The binder covers a helical surface on the REM-1 domain of zebrafish (Danio rerio) serine/threonine-protein kinase N2. Methionines and other nonpolar side chains share this surface with lysines, aspartates and a glutamate, so a partner meets both oily and charged groups.

Target sequence: DTPKSETRMSTNSNRLAALKKQADIELKVKQGAEDMIQMYSNGSSKDRKLLAAAQQMLQDSKTKIEFIRMQILKASQTSEI

Starting minibinder, 91 residues: MSAEELLRLIRRLGRRIDRVRKRAARLPVSQAIKDALAGKVAAAELIDKYLNSDEGDLEVAAAYFRRLERKFRGAQRELRRQVREARRRAA

Folding the sequences together gives this model.
């Protein structure tokens, strides 16, 4: 009688954990991009291509973080059943 | 996948992108695609530097690598499209 309820809670818990891990990874990716921007923007860098690449990586990470946060919110709303 | 294996893949991808960039410099294609290829060479170098840094995280580097791979495949398709278009106009 309880197997379906336990399976649902386990499955939703696993999904939330995976989403939170994805968010954690993406926050570290974002921080890495910010660090590289700082490194290459301090005035002596000849690597404008590296700076531009780091800026693109930062923008991509911001977009992905927004998407993952929406998925977490959605999953959290469904966990109240 | 190990950090050593990922690093080898990152470096191989970077060399391949750079070879395509050098070829594209001689092709009748837009400056935008030439710049995009140069940016992807820089991205491969950044991932290499990140993985070798104190802050390096294997899962994070792998995520960047997969994204770069996908973007490079898209850039290659666009490059081929522009070359075909340029040759059609010249014919």
């Amino acid at each position: 009688d309880t197997p379906k309820s336990e399976t649902r809670m386990s499955t939703n818990s696993n999904r939330l954990a995976a989403l939170k891990k994805q968010a954690d990874i993406e926050l570290k990716v974002k921080q890495g991009a910010e660090d590289m921007i700082q490194m290459y923007s301090n005035g002596s860098s000849k690597d404008r291509k590296l700076l531009a690449a780091a800026q693109q990586m930062l923008q991509d990470s911001k977009t992905k973080i927004e998407f993952i946060r929406m998925q977490i919110l959605k999953a959290s709303q469904t966990s109240e059943i | 996948m190990s950090a050593e294996e990922l690093l080898r893949l990152i470096r191989r991808l970077g060399r391949r992108i750079d070879r395509v960039r050098k070829r594209a410099a001689r092709l009748p294609v837009s400056q935008a695609i030439k710049d995009a290829l140069a940016g992807k060479v820089a991205a491969a170098e950044l991932i290499d530097k990140y993985l070798n840094s104190d802050e390096g995280d294997l899962e994070v580097a792998a995520a960047y690598f997969r994204r770069l791979e996908r973007k490079f495949r898209g850039a290659q398709r666009e490059l081929r499209r522009q070359v075909r278009e340029a040759r059609r106009r010249a014919a």

Every structure here is predicted, and every ranking is computed from those models rather than measured.

The starting binder presents its second and third helices. From helix 2, Leu46 settles among the target's Met36, Tyr40, Leu50, Ala53, Ala54 and Met57. From helix 3, Val60 and Tyr64 cover target Val29, while Arg67 and Lys71 form salt bridges with target Glu26 and Asp60, respectively. Each step makes its replacements in the incumbent, the best design so far, and is compared with it.

## Step 1: Asp35Trp

Asp35Trp, in the binder's helix 2, probably ranks lower and is not kept. The aspartate has no lasting contact with the target, and the tryptophan variant cannot be placed reliably, so no structural explanation is available.

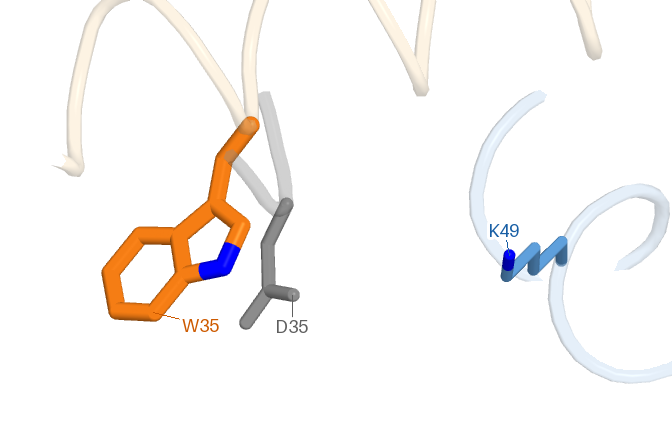
The binder's Asp35Trp with target Lys49, showing the old side chain in gray, the new one in orange and the target residue in blue. These views use one predicted model apiece and draw its polar contacts as dashes; some don't hold up in repeat predictions, and the text doesn't count them.

## Step 2: Lys71Ala

Lys71Ala, in helix 3, leaves the ranking about where it was, and the start remains the incumbent. Alanine gives up the salt bridge to target Asp60, and some packing on target Ile25 and Val29 goes too. Meanwhile, binder Glu45 pairs with target Lys46 and Lys49, which may offset those losses.

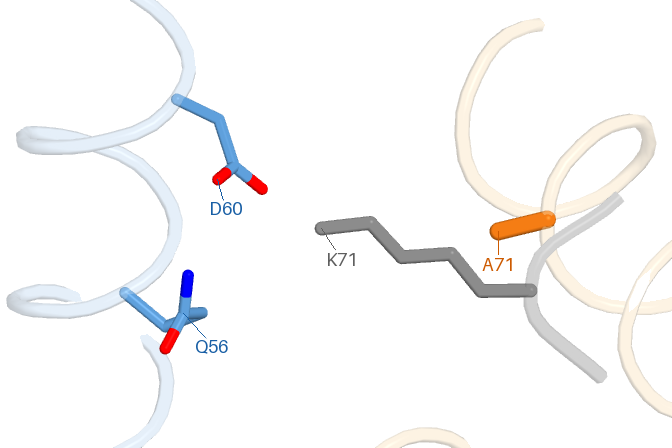
Lys71Ala with target Gln56 and Asp60.

## Step 3: Glu59Met

With Glu59Met in helix 3, the design ranks far higher and becomes the incumbent. The glutamate lies against target Ile25, whereas the methionine lies against target Lys28. Contacts also appear elsewhere, as binder Ser53, Ala63 and Tyr64 meet target Met39, Val29 and Ala33, respectively. A flexible, uncharged side chain suits the hydrocarbon stem of a lysine, and it may let the whole face settle more closely.

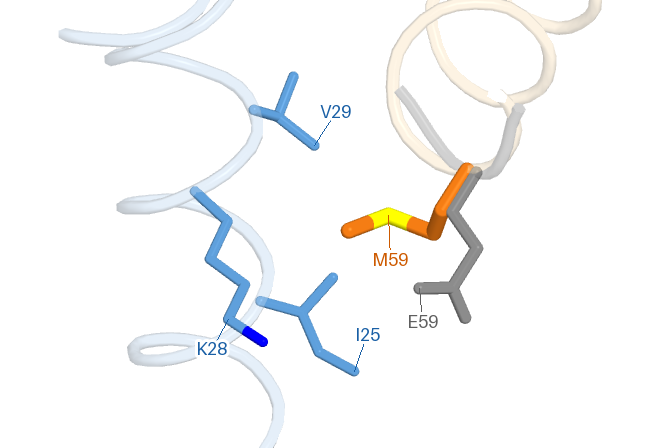
Glu59Met with target Ile25, Lys28 and Val29, the old binder superimposed on the new pose.

## Step 4: Tyr64Leu

Tyr64Leu, in helix 3, ranks about level with the incumbent and is not adopted. Tyrosine touches the target's Val29, Ala33, Met36 and Met57, and hydrogen-bonds to its Ser61 and the backbone of Val29. Leucine retains only the packing on Val29 and Met57. The hydrogen bonds apparently add little net benefit, perhaps because polar groups must shed water to form them.

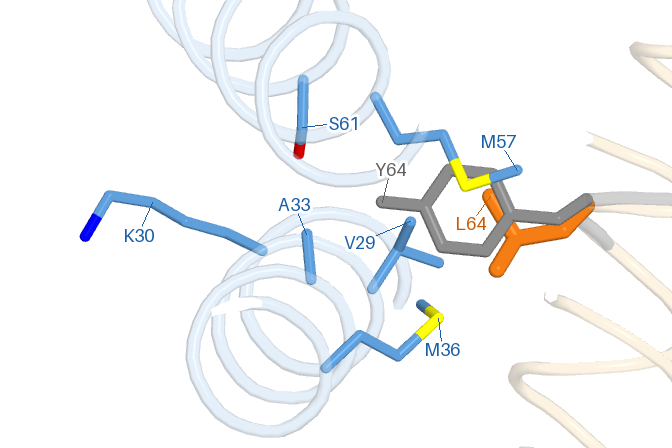
Tyr64Leu among target Val29, Ala33, Met36, Met57 and Ser61.

## Step 5: Tyr64Leu and Arg88Lys

Combining Tyr64Leu with Arg88Lys, both in helix 3, gives a design that ranks far lower, and the incumbent stands. Leucine again lacks the tyrosine's hydrogen bonds but touches target Val29, Met36 and Met57. Neither residue at binder position 88 engages the target. Binder Ser53 leaves target Met39 and binder Ala63 leaves target Val29, but these changes do not clearly account for so large a fall.

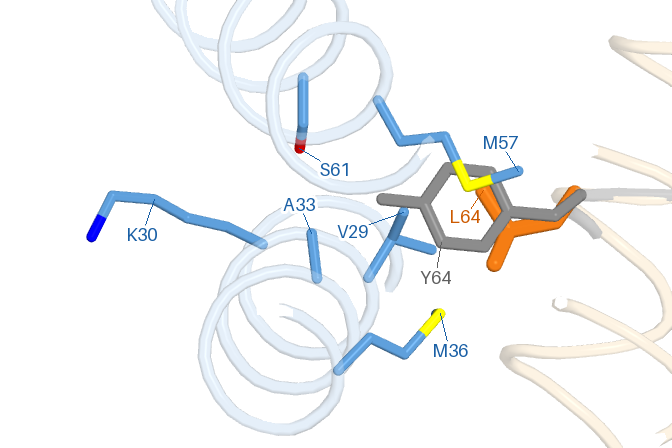
Tyr64Leu, one replacement of this pair, with target Val29, Met36 and Met57.

## Step 6: Glu55Lys and Tyr64Leu

Glu55Lys, in the loop between helices 2 and 3, together with Tyr64Leu ranks higher, and both are carried forward. The glutamate holds a negative charge near target Asp35, while the lysine rests against that residue with a complementary charge. Binder Leu64 touches target Val29 and Met57. Since Tyr64Leu alone makes little difference to the same incumbent, relief of charge repulsion is the likely source of the gain, although Glu55Lys is not tested by itself.

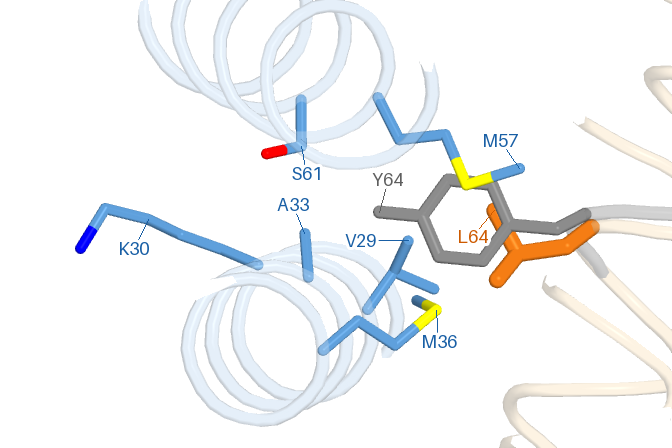
Tyr64Leu in this variant, with target Val29, Ala33, Met57 and Ser61.

## Step 7: Ile47Leu

The ranking hardly moves with Ile47Leu in helix 2, so isoleucine stays. Both isomers lean on target Met57, whose flexible side chain can probably accommodate either branching pattern.

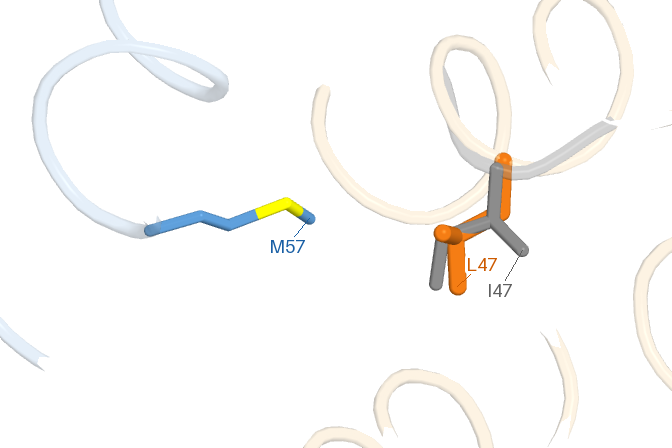
Ile47Leu beside target Met57.

## Step 8: Arg12Glu and Lys71Arg

Arg12Glu in helix 1 and Lys71Arg in helix 3 together rank on a par with the incumbent, and neither is kept. Binder position 12 makes no persistent contact with either charge. Arginine at 71 preserves the salt bridge to target Asp60 and adds packing there, while binder Glu45 gains a bridge to target Lys46. These additions bring no evident advantage.

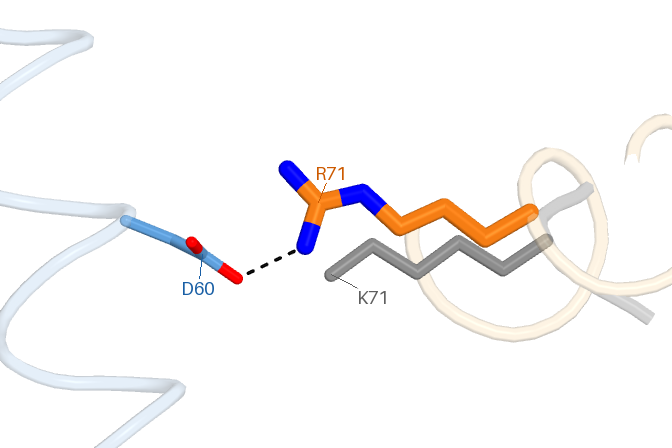
Lys71Arg with target Asp60.

## Step 9: Asp54Pro

The loop replacement Asp54Pro produces no appreciable change in rank and is set aside. Neither side chain holds on to the target. The salt bridge between binder Glu45 and target Lys46 appears again, and again the design does not rise with it.

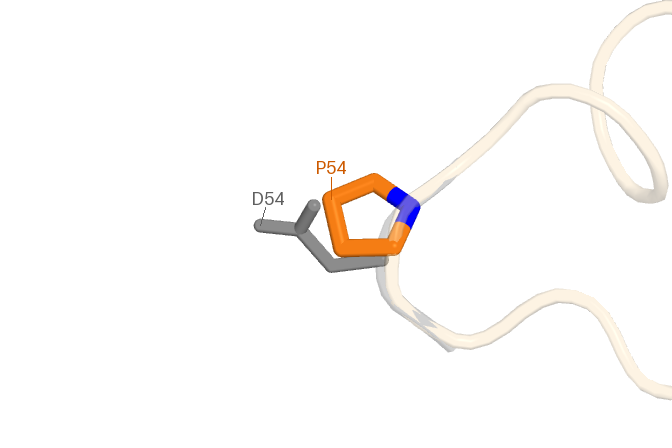
Asp54Pro, with no target residue near enough to be drawn.

## Step 10: Ala43Phe and Lys49Leu

A variant carrying Ala43Phe and Lys49Leu, both in helix 2, ranks far lower and is dropped. Where alanine only grazes target Ala53 and Met57, phenylalanine presses on Met57, and binder Ile47 loses its contact there. Binder position 49 shifts from target Leu50 to Tyr40. Farther away, binder Ser53 and Met59 part from target Met39 and Lys28. The bulky ring may disturb the seating of the helix, or the lysine may be missed, but the pair does not separate these effects.

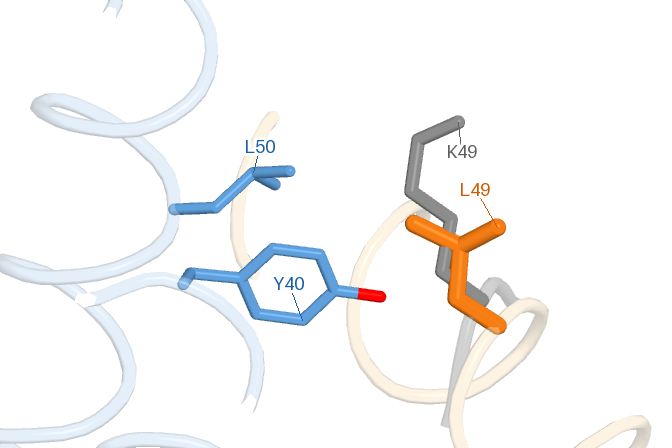
The binder's Lys49Leu with target Tyr40 and Leu50.

## Step 11: Ala63Ile

Ala63Ile, in helix 3, ranks slightly higher and joins the incumbent. Alanine scarcely reaches target Val29, whereas the larger isoleucine packs against it. Neighbouring binder Leu64 loses its own contact with that valine, and this exchange may explain why the gain is small.

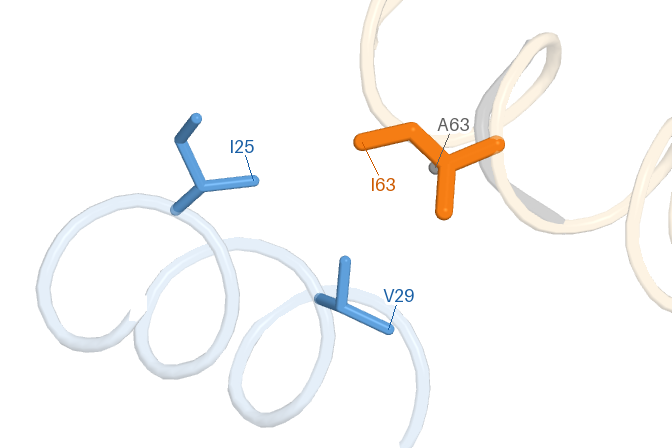
Ala63Ile with target Ile25 and Val29.

## Step 12: Val60Leu

After Val60Leu in helix 3, the design ranks lower, so valine is retained. Valine touches both Lys28 and Val29 of the target, but leucine touches only Val29. Binder Tyr50, Met59 and Ile63 also lose their respective contacts with target Gly32, Lys28 and Val29. The longer side chain seems to prop apart surfaces that already fit closely.

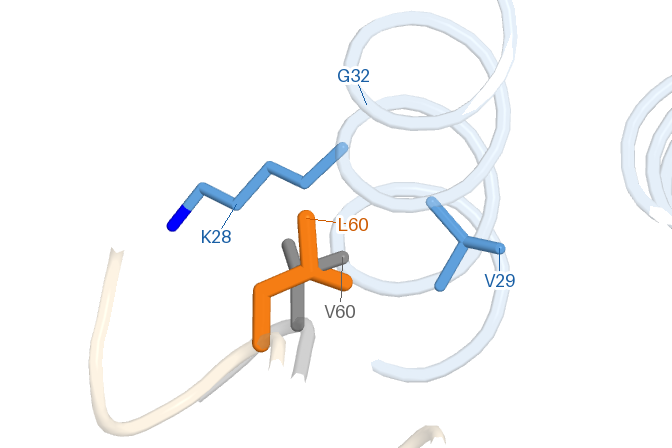
Val60Leu with target Lys28, Val29 and Gly32.

## Step 13: Lys49Val and Arg67Phe

Lys49Val in helix 2, paired with Arg67Phe in helix 3, ranks far lower and leaves the incumbent in place. Phenylalanine lies against target Asp60 and Lys64. It removes the arginine's repulsion with that lysine but forfeits the salt bridge to target Glu26. Binder position 49 again moves from target Leu50 to Tyr40, and binder Ser53 again leaves target Met39. Both variants that replace binder Lys49 fall sharply, which casts suspicion on that change, yet each carries another replacement that could be responsible.

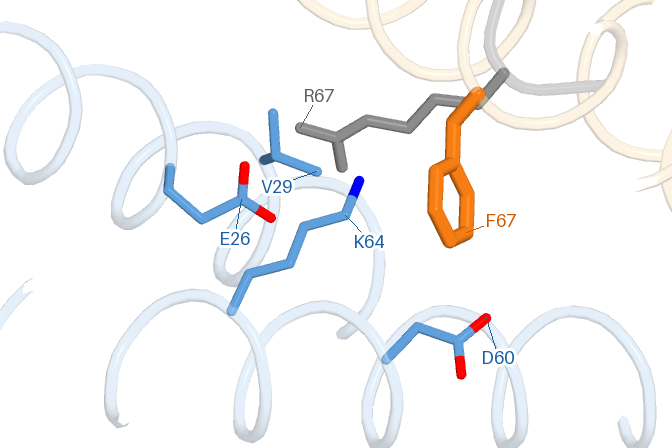
Arg67Phe with target Glu26, Val29, Asp60 and Lys64.

## Step 14: Ala43Thr

Ala43Thr, in helix 2, roughly ties with the incumbent and is not taken up. Like alanine, threonine only brushes target Ala53 and Met57, suggesting room for a modestly larger side chain but little reward for it.

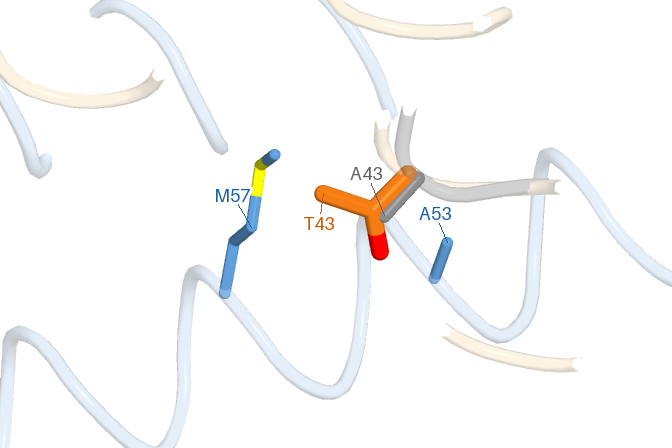
Ala43Thr with target Ala53 and Met57.

## Step 15: Ile47Leu and Asn52Gln

Making Ile47Leu and Asn52Gln together in helix 2 leaves the rank essentially unchanged, and neither goes forward. Leucine maintains the contact with target Met57, and neither amide at binder position 52 engages the target. Binder Leu64 regains target Val29, while binder Glu45 and Lys49 lose target Leu50. These shifts either balance or matter little.

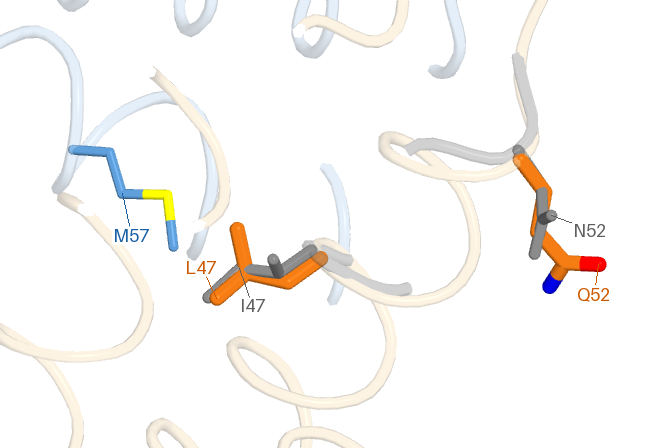
Ile47Leu and Asn52Gln, shown with target Met57.

## Step 16: Arg70Ala

Arg70Ala, in helix 3, ranks much the same, and the incumbent keeps its arginine. Neither residue makes a stable contact with the target, which is consistent with the lack of effect.

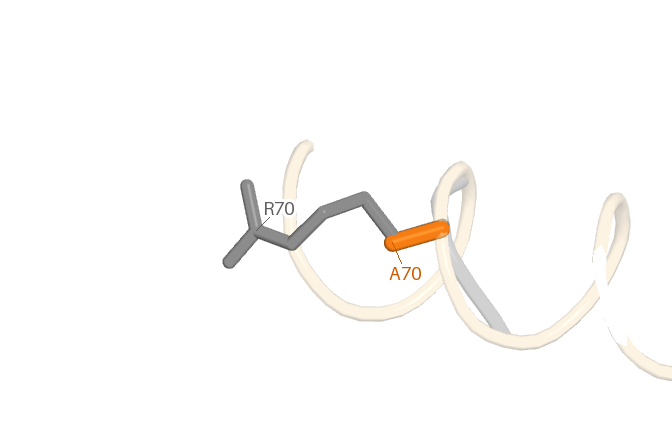
Arg70Ala, with no target residue within drawing distance.

## Step 17: Leu64Asn

With Leu64Asn in helix 3, the design ranks neither clearly higher nor lower, and leucine remains. Leucine rests on target Met57, while the polar asparagine only skims target Val29, Met36 and Met57. Binder Lys49 also loses target Leu50. As with Tyr64Leu alone, reduced contact at position 64 appears to cost little.

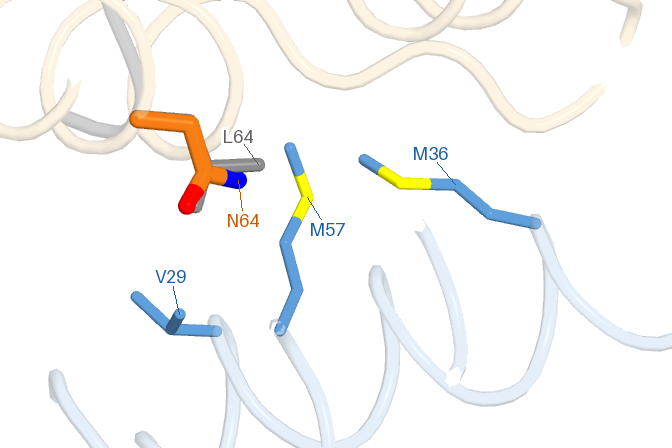
Leu64Asn with target Val29, Met36 and Met57.

## The resulting design and the target's preferences

The best design overall is the incumbent from step 11, carrying Glu55Lys, Glu59Met, Ala63Ile and Tyr64Leu. It ranks far higher than the start, and its interface is predicted with confidence.

Final sequence: MSAEELLRLIRRLGRRIDRVRKRAARLPVSQAIKDALAGKVAAAELIDKYLNSDKGDLMVAAILFRRLERKFRGAQRELRRQVREARRRAA

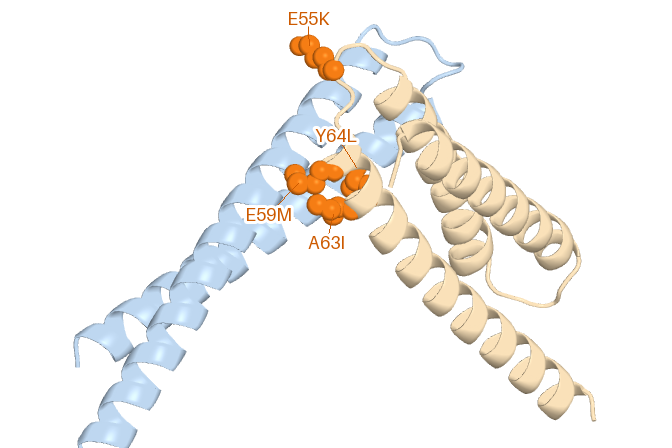
The whole final complex, with the target in pale blue, the binder in pale orange and the side chains that differ from the start as orange spheres.

The predictions favor a closely fitted nonpolar face with compatible charges beside it. On binder helix 2, Leu46 occupies the patch around target Met36, Leu50 and Met57, and Tyr50 covers target Gly32 and Met36, although neither binder residue is varied. Position 47 accepts isoleucine or leucine. On helix 3, the models prefer methionine to glutamate at 59, compact valine to leucine at 60 and, slightly, isoleucine to alanine at 63. Together these cover target Lys28 and Val29. Binder position 64 is permissive, despite the extensive contacts that tyrosine makes there.

Among the charged positions, lysine at binder 55 appears to suit target Asp35. Binder Arg67 and Lys71 pair with target Glu26 and Asp60, though the latter bridge seems dispensable in the starting design. The predictions argue against an acidic side chain beside target Asp35, extra length at binder position 60, and a nonpolar replacement of binder Lys49 combined with phenylalanine at 43 or 67. They also favor keeping binder Ser53 against target Met39, a contact lost in every large fall, though it may be a sign of good seating more than a cause.